# Antibody variants against a clostridial DUF1540 protein

Target, a DUF1540 domain-containing protein from Clostridia (possibly one domain of it): MGSNLHCSATNCAFNQTGGCYASQIKVEGFDAVITPETYCDTFKDKDNFNMTNYHGDTSLTSTQNISCSANKCTYNSYGACNASHVDINFENSSCETFVAR

Starting antibody Fv: VH: QVQLQQSGPRLVRPSQTLSLTCAISGDSVSNSDAFWSWIRQSPSRGLEWLGRTIIYKSVFNDYAVSVKSRITVNPDTSRNQFTLQLNSVTPEDTALYYCARAVPLNPYRGNFVFAYWGQGTLVTVSS VL: QSALTQPASVSGSPGQSITISCTGTSSEKVNWNALNWYQQHPDKAPKVLLYEVSERPSGVSSRFSGSKSGNTASLTISGLQAEDQADYHCSSKTENGRDVFGGGTKLTVL

Structure prediction before any mutation:
Amino acid sequence: MGSNLHCSATNCAFNQTGGCYASQIKVEGFDAVITPETYCDTFKDKDNFNMTNYHGDTSLTSTQNISCSANKCTYNSYGACNASHVDINFENSSCETFVAR
Amino acid sequence: QVQLQQSGPRLVRPSQTLSLTCAISGDSVSNSDAFWSWIRQSPSRGLEWLGRTIIYKSVFNDYAVSVKSRITVNPDTSRNQFTLQLNSVTPEDTALYYCARAVPLNPYRGNFVFAYWGQGTLVTVSS
Amino acid sequence: QSALTQPASVSGSPGQSITISCTGTSSEKVNWNALNWYQQHPDKAPKVLLYEVSERPSGVSSRFSGSKSGNTASLTISGLQAEDQADYHCSSKTENGRDVFGGGTKLTVL
Repeated sequence: MGSNLHCSATNCAFNQTGGCYASQIKVEGFDAVITPETYCDTFKDKDNFNMTNYHGDTSLTSTQNISCSANKCTYNSYGACNASHVDINFENSSCETFVAR
Repeated sequence: QVQLQQSGPRLVRPSQTLSLTCAISGDSVSNSDAFWSWIRQSPSRGLEWLGRTIIYKSVFNDYAVSVKSRITVNPDTSRNQFTLQLNSVTPEDTALYYCARAVPLNPYRGNFVFAYWGQGTLVTVSS
Repeated sequence: QSALTQPASVSGSPGQSITISCTGTSSEKVNWNALNWYQQHPDKAPKVLLYEVSERPSGVSSRFSGSKSGNTASLTISGLQAEDQADYHCSSKTENGRDVFGGGTKLTVL
């Protein structure tokens, strides 16, 4: 059973088989009106991030662990995400669940 | 390599519609990672963003508040170009008009930057 | 009025360092993390100088640096050269997703 957060950014150091293992993620999109203007600010490129000494959370990240600055998103509730499911894409680690209100 | 080539009239009379075209080579106007924008420049106001279009599943447009009631920006996929129409012009619309392509220079952030510009079209609005 | 204010002009001598400011002017909030700088020589279109406050595109000299603090972004040019004489524009987005430019700063190199 996976969480309700799925991430296609397989080049992220926190991604394991589409699941996210960062303790929480920040989705940025202060000025966003469409998905490509959002991004996961927690993203770390595997090629540029040394995981050898990292002591992070081993639990699977869920939508409860999202803080989001995309104020125009219909799912944004005071900086938290109330979507039942969130997809993060590969292209720019953008939120595919984003819907402008 | 991406190039933007502008065309359109240089003189427009007051109350008429200013129409400009920006032809794209080296990219598609339907590229979902690029905003296609119009910016003008005058000595008194400097650079002034007018509006933009992007195709991302559907067409999304946005316009500066100052011109929102008079402006239309349209993509044209069949000709690979985008256009500006500015209605009811006055001499205050006299400016150097640029089209521009905004793209995210950091592939991990959705911050769009005006990295590509057309050659500019000086438009004079006068009788 | 624009949401971003710049000084109208700045001058310096070859070899000096100068700083150009870009300051928020209104209740309309600006995305300071997405603040960009453009250089424009006479009769030419603007060109990206810095993006995301301090990032340099390929080909831009390390003499150009950027920072932000509070409601102000700064462009610093060290080791001024004659070819740095140009107009400099800051830009970002307002919270409504619309682009905004500062008024521009003319740099004169003496």

Antibody residues are marked heavy or light, and numbering runs sequentially along each chain instead of following an antibody scheme. All structures and outcomes here are computed predictions, untested by experiment.

The site consists of a short helical stretch of the target, Thr35 to Glu37, and the loops around it. In the starting design, heavy Arg52 and light Lys93 form salt bridges with target Glu37, while heavy Phe35 and Phe112 pack against it. CDR-H2 covers target Ile34 to Pro36 and reaches Glu96. CDR-H3 meets target Tyr39, Asp41, Phe43 and Asp45, and the light chain lies against target Phe30 and Asp31.

Each trial makes one replacement in the best design so far, initially the starting design.

## The light-chain loops

Trial 1. Against the target, histidine in place of light Lys93, in CDR-L3, makes for a worse predicted binder. The lysine rests on target Asp31 and pairs with Glu37, whereas the variant cannot be placed reliably on the target. Histidine is shorter and mostly uncharged at neutral pH, so it probably serves this acidic patch poorly.

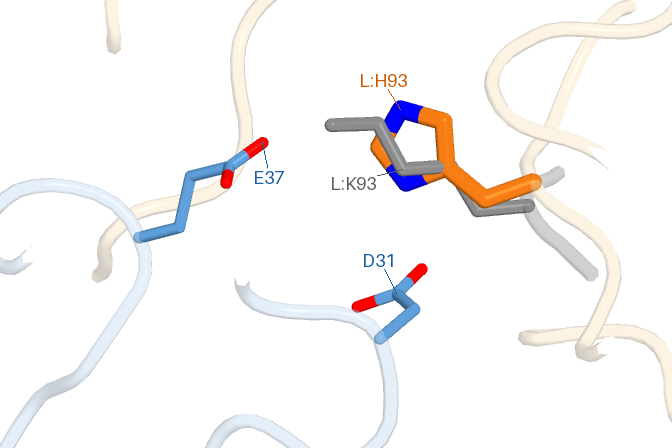
Histidine in place of light Lys93 beside target Asp31 and Glu37, with the old side chain gray, the new one orange and target residues blue. The close-ups each come from a single predicted structure, whose polar contacts are dashed; the text goes by what most predictions agree on, which may be fewer bonds.

Trial 2. Glutamine in place of light Asn31, in CDR-L1, appears to impair predicted binding. The asparagine lies against target Phe30, and the variant has no dependable pose for comparison. Glutamine keeps the amide but adds a methylene, which suggests that side-chain length matters here.

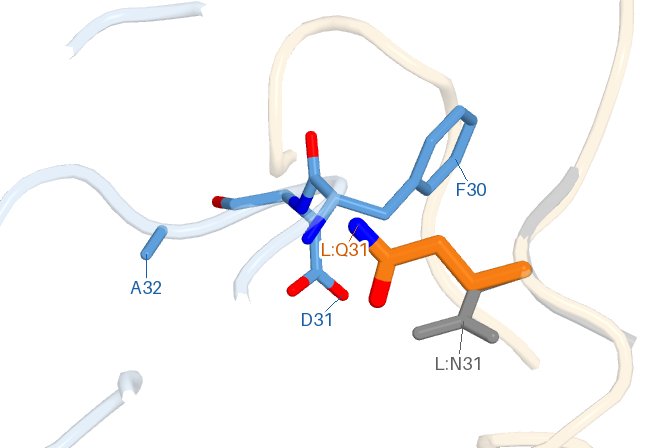
Glutamine in place of light Asn31, laid onto the earlier design's pose, with target Phe30, Asp31 and Ala32.

Trial 3. Swapping in tyrosine in place of light Asn96, in CDR-L3, is expected to leave the antibody a weaker binder. The asparagine only grazes target Val33 and Lys72, and with tyrosine the arrangement of the complex becomes uncertain. A bulky ring may be hard to accommodate at this edge.

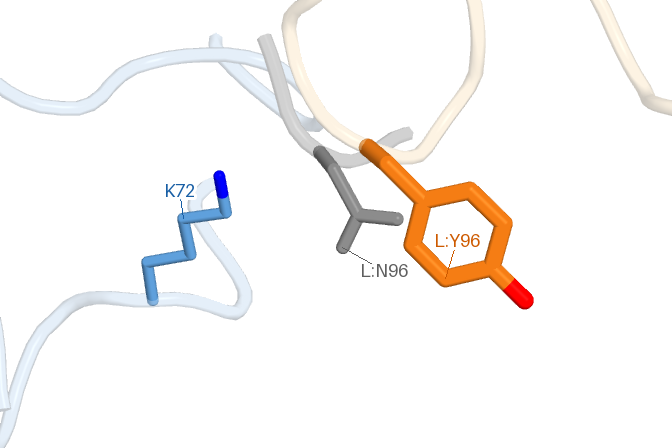
Tyrosine in place of light Asn96, with target Lys72.

## The CDR-H3 loop

Trial 4. Asparagine in place of heavy Pro107 makes for a worse binder in the prediction. The proline sits at the fringe of target Glu91 and Asn92, and the variant yields no trustworthy pose. Such faint contact does not explain the loss, but proline restricts the backbone and may help shape the loop.

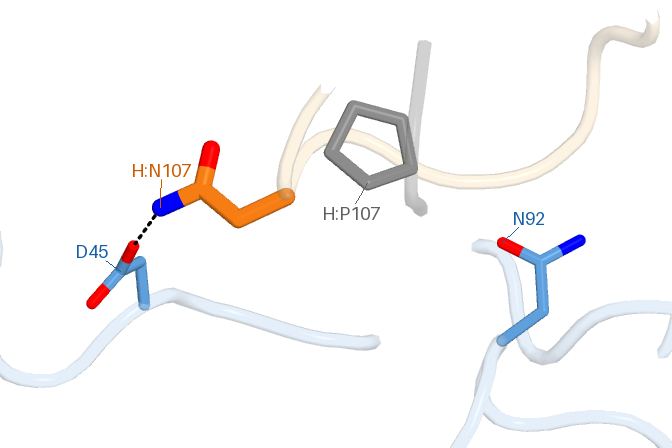
Asparagine in place of heavy Pro107, with target Asp45 and Asn92.

Trial 5. Alanine in place of heavy Pro107 appears to impair modelled binding. Again the antibody's placement is unresolved. A small nonpolar residue and a polar one both fall short, which points to the proline ring itself as the useful feature. The starting design remains the best design so far.

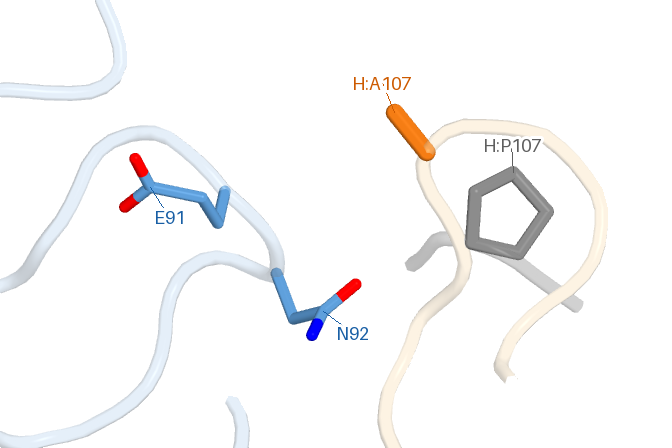
Alanine in place of heavy Pro107, with target Glu91 and Asn92.

Trial 6. Swapping in proline in place of heavy Asn111 is predicted to leave the antibody a far stronger binder. Where the asparagine hardly reaches target Tyr39, the proline packs against it. Elsewhere, the backbone of light Glu95 gains a hydrogen bond to target Lys72, and heavy Tyr108 loses its hydrogen bond to target Asp45. Proline rings sit well against aromatic side chains, and this packing, perhaps with a stiffer loop, plausibly accounts for the gain. The replacement is carried forward.

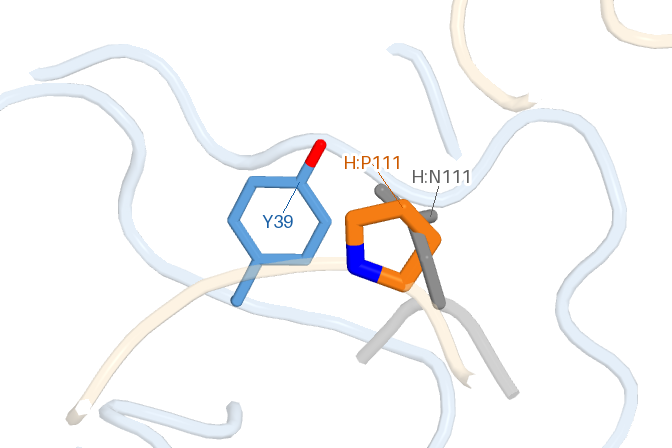
Proline in place of heavy Asn111, with target Tyr39.

Trial 7. Against the target, tyrosine in place of heavy Gly110 makes for a far worse predicted binder. The glycine backbone hydrogen-bonds to target Asn92. The tyrosine instead hydrogen-bonds to target Asp31 and presses against Glu37 and Tyr39. Meanwhile heavy Pro111 loses its packing on target Tyr39, and light Glu95 its bond to target Lys72. The new ring seems to win its contacts by displacing a better arrangement, so glycine stays.

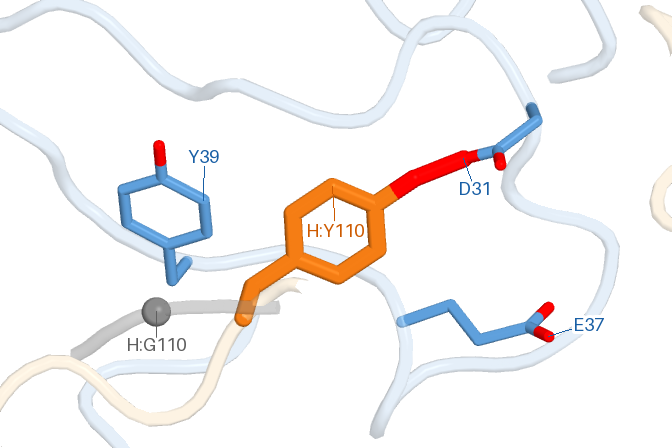
Tyrosine in place of heavy Gly110, with target Asp31, Glu37 and Tyr39.

## Around the target's helix and the loop before it

Trial 8. Aspartate in place of light Asn96 appears to improve computed binding. Old and new residues alike only skim target Asp31, Val33 and Lys72, so direct contacts do not explain the result. Farther off, heavy Tyr56 gains packing on target Ile34, and heavy Phe60 on target Val33. Unlike tyrosine, aspartate preserves the size of asparagine, and its negative charge may suit target Lys72 nearby. It joins heavy Pro111 in the best design so far.

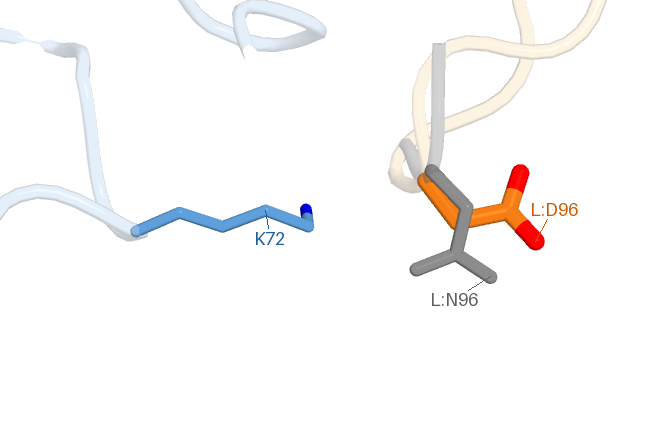
Aspartate in place of light Asn96, with target Lys72.

Trial 9. Swapping in arginine in place of heavy Tyr56, in CDR-H2, is expected to leave a much weaker binder. The tyrosine spans target Ile34, Thr35 and Pro36 and hydrogen-bonds to Glu96. No reliable pose emerges with arginine. Although it could in principle pair with the glutamate, its flexible chain is probably a poor substitute for a flat ring on this largely nonpolar surface.

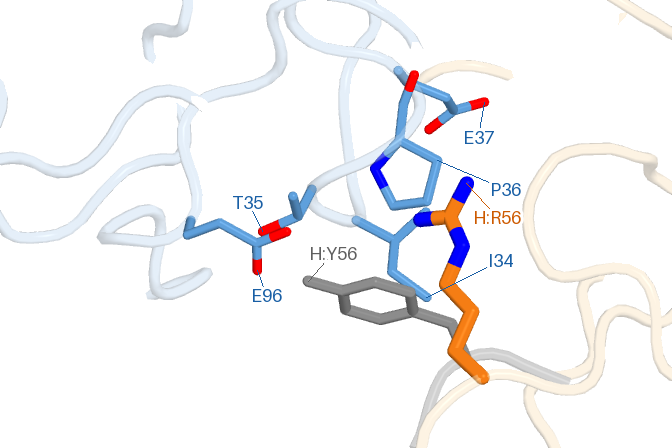
Arginine in place of heavy Tyr56, laid onto the earlier design's pose, with target Ile34 to Glu37 and Glu96.

Trial 10. Threonine in place of heavy Ser32, in CDR-H1, makes for an essentially unchanged binder in the prediction. Either residue just brushes target Pro36, so the added methyl group seems to have little to engage. Serine is retained.

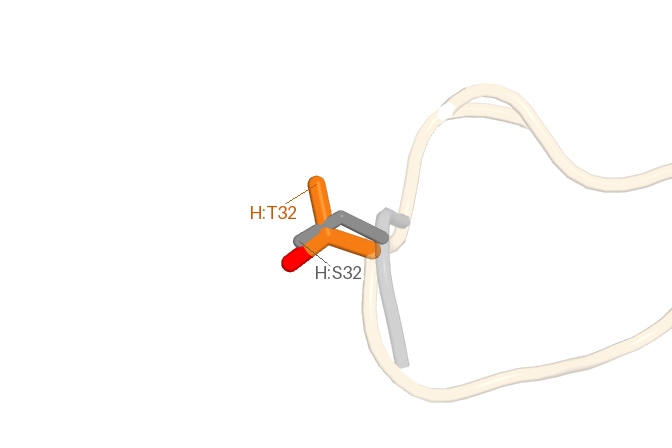
Threonine in place of heavy Ser32, with no target residue close enough to be drawn.

Trial 11. Threonine in place of heavy Arg52, in CDR-H2, appears to impair predicted binding. The arginine forms a salt bridge with target Glu37, while the short, neutral threonine makes no lasting contact. Heavy Tyr56 also loses its packing on target Ile34, and heavy Phe112 on target Glu37. A new salt bridge between light Asp96 and target Lys72 apparently cannot make up for this loosening around the helix.

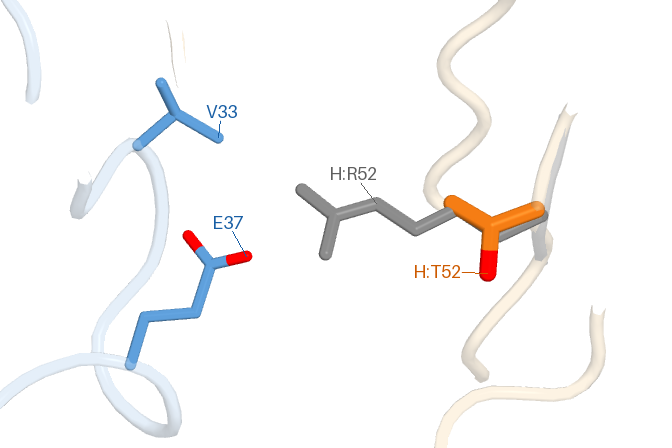
Threonine in place of heavy Arg52, with target Val33 and Glu37.

Trial 12. Swapping in leucine in place of light Asn31 is predicted to leave the antibody a far weaker binder. In the best design so far, the asparagine lies on target Phe30 and also hydrogen-bonds to Asp31. The variant's position on the target is uncertain, but a leucine side chain cannot make that bond. Taken with the glutamine result, this suggests a need for a residue that is both compact and polar.

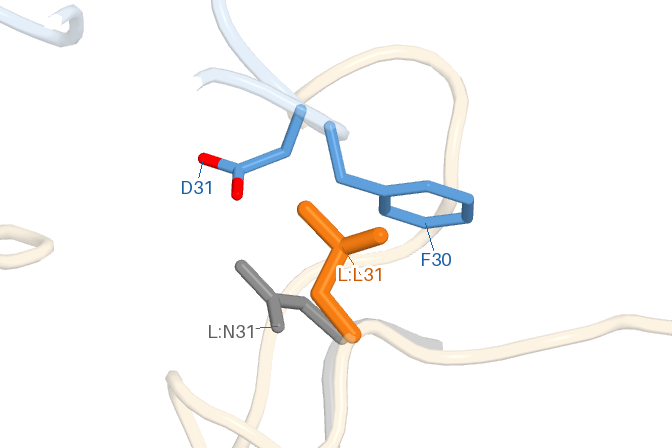
Leucine in place of light Asn31, laid onto the earlier design's pose, with target Phe30 and Asp31.

Trial 13. Against the target, isoleucine in place of heavy Tyr56 makes for a far worse modelled binder. As with arginine, there is no dependable pose from which to read contacts. Hydrophobicity alone seems insufficient: tyrosine offers a broad ring for target Ile34 to Pro36 together with a hydroxyl that can reach Glu96, and neither substitute has that combination.

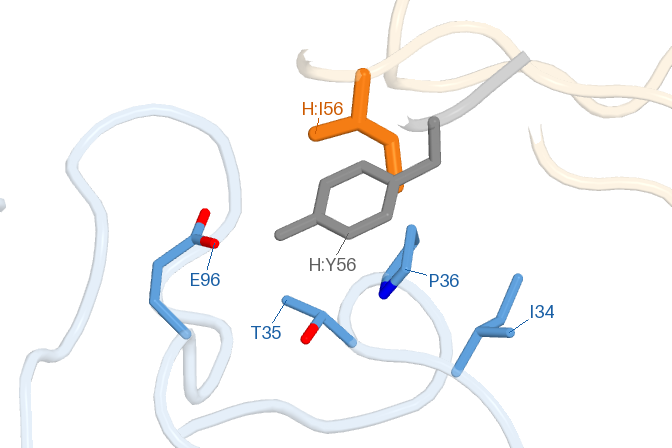
Isoleucine in place of heavy Tyr56, with target Ile34, Thr35, Pro36 and Glu96.

## The helix and its flanking loops

Trial 14. Asparagine in place of heavy Asp33, in CDR-H1, appears to improve predicted binding. The aspartate sits against target Glu91, whereas the asparagine makes only glancing contact with target Pro36, Glu91 and Asn92. The likely benefit is relief of repulsion between neighbouring carboxylates, with little change in shape. The replacement is carried forward alongside heavy Pro111 and light Asp96.

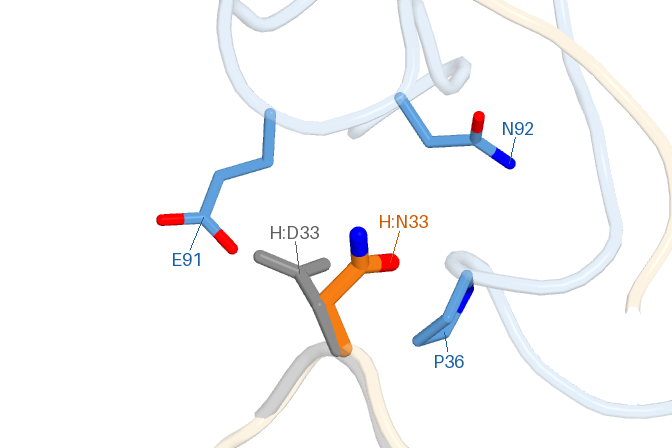
Asparagine in place of heavy Asp33, with target Pro36, Glu91 and Asn92.

Trial 15. Swapping in alanine in place of heavy Phe60, in CDR-H2, is expected to leave about as good a binder. The phenylalanine covers target Val33 and Ile34, while the alanine scarcely reaches Ile34. Light Lys93 gains a salt bridge with target Asp31. Either the ring contributes little or the new bridge offsets its loss. Phenylalanine is retained.

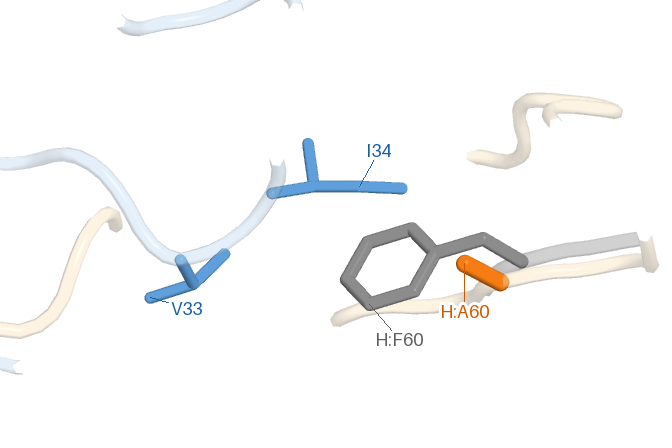
Alanine in place of heavy Phe60, with target Val33 and Ile34.

Trial 16. Arginine in place of heavy Pro104, in CDR-H3, makes for a worse computed binder. The proline rests on target Asn92. The arginine hydrogen-bonds to the target backbone at Pro36, Thr38 and Asn92 and leans on Tyr39. Heavy Asn33 also gains a hydrogen bond to target Asn92, and heavy Lys57 a salt bridge with target Glu96.

The cost appears farther along CDR-H3. Heavy Tyr108 loses its packing on target Asn11 and its backbone-to-backbone hydrogen bond with target Ser93, and heavy Arg109 comes away from target Phe43. The seating of this loop probably matters more than the added polar contacts, and proline stays.

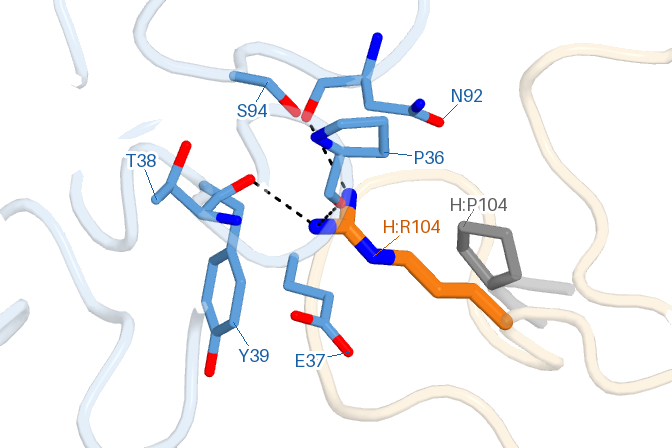
Arginine in place of heavy Pro104, with target Pro36 to Tyr39, Asn92 and Ser94.

Trial 17. Histidine in place of light Lys93, now made in the best design so far, appears to impair predicted binding severely. The histidine still lies against target Asp31 and hydrogen-bonds to it, but the salt bridge with target Glu37 is gone. Light Asn31 loses its own hydrogen bond to target Asp31, and heavy Tyr56 its packing on target Ile34. As in trial 1, the reach and charge of lysine seem to be what this position needs.

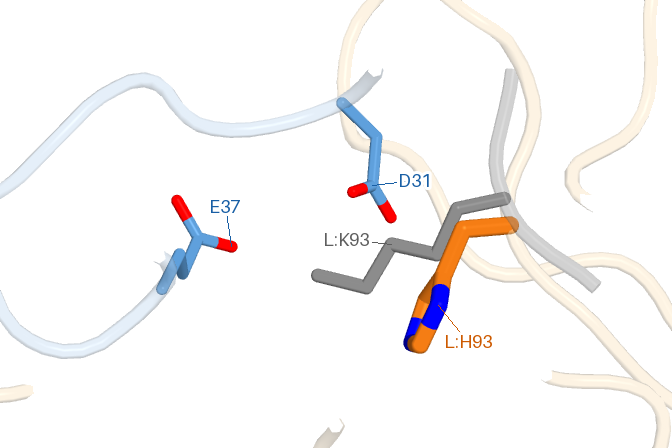
Histidine in place of light Lys93, with target Asp31 and Glu37.

## The whole interface

The best design overall carries proline in place of heavy Asn111, aspartate in place of light Asn96 and asparagine in place of heavy Asp33. It is predicted to bind far better than the starting design, and its interface is modelled with confidence.

Final antibody Fv: VH: QVQLQQSGPRLVRPSQTLSLTCAISGDSVSNSNAFWSWIRQSPSRGLEWLGRTIIYKSVFNDYAVSVKSRITVNPDTSRNQFTLQLNSVTPEDTALYYCARAVPLNPYRGPFVFAYWGQGTLVTVSS VL: QSALTQPASVSGSPGQSITISCTGTSSEKVNWNALNWYQQHPDKAPKVLLYEVSERPSGVSSRFSGSKSGNTASLTISGLQAEDQADYHCSSKTEDGRDVFGGGTKLTVL

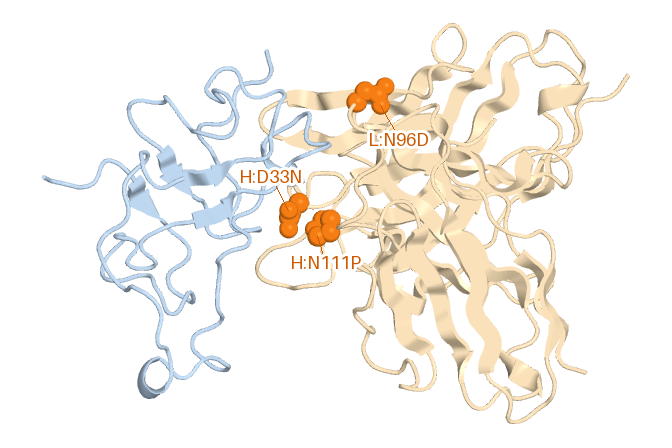
The whole final complex, with the target pale blue, the antibody pale orange and the side chains that differ from the start as orange spheres.

The predictions favor long, positively charged side chains at heavy 52 and light 93 to pair with target Glu37. Heavy Phe35 and Phe112 pack around the same residue, though neither is varied here. Tyrosine is preferred at heavy 56, spanning target Ile34 to Pro36 and bonding to Glu96, and a compact amide at light 31, beside target Phe30 and Asp31.

In CDR-H3, they favor prolines at heavy 104, 107 and 111 and glycine at heavy 110. Heavy Pro111 packs on target Tyr39, and together these residues probably position heavy Tyr108 and Arg109 against target Asp41, Phe43, Asp45 and Ser93. At the rim, charge seems to count even where contact is faint: a neutral amide is favored at heavy 33 near target Glu91, and a small acid at light 96 near target Lys72. Heavy 32 tolerates threonine, and heavy 60 alanine.

The predictions argue against giving up a salt bridge to target Glu37, removing the ring at heavy 56, making light 31 longer or nonpolar, and adding bulk at heavy 104, heavy 110 or light 96. A larger side chain that makes new contacts can still lower predicted binding when its neighbours lose theirs.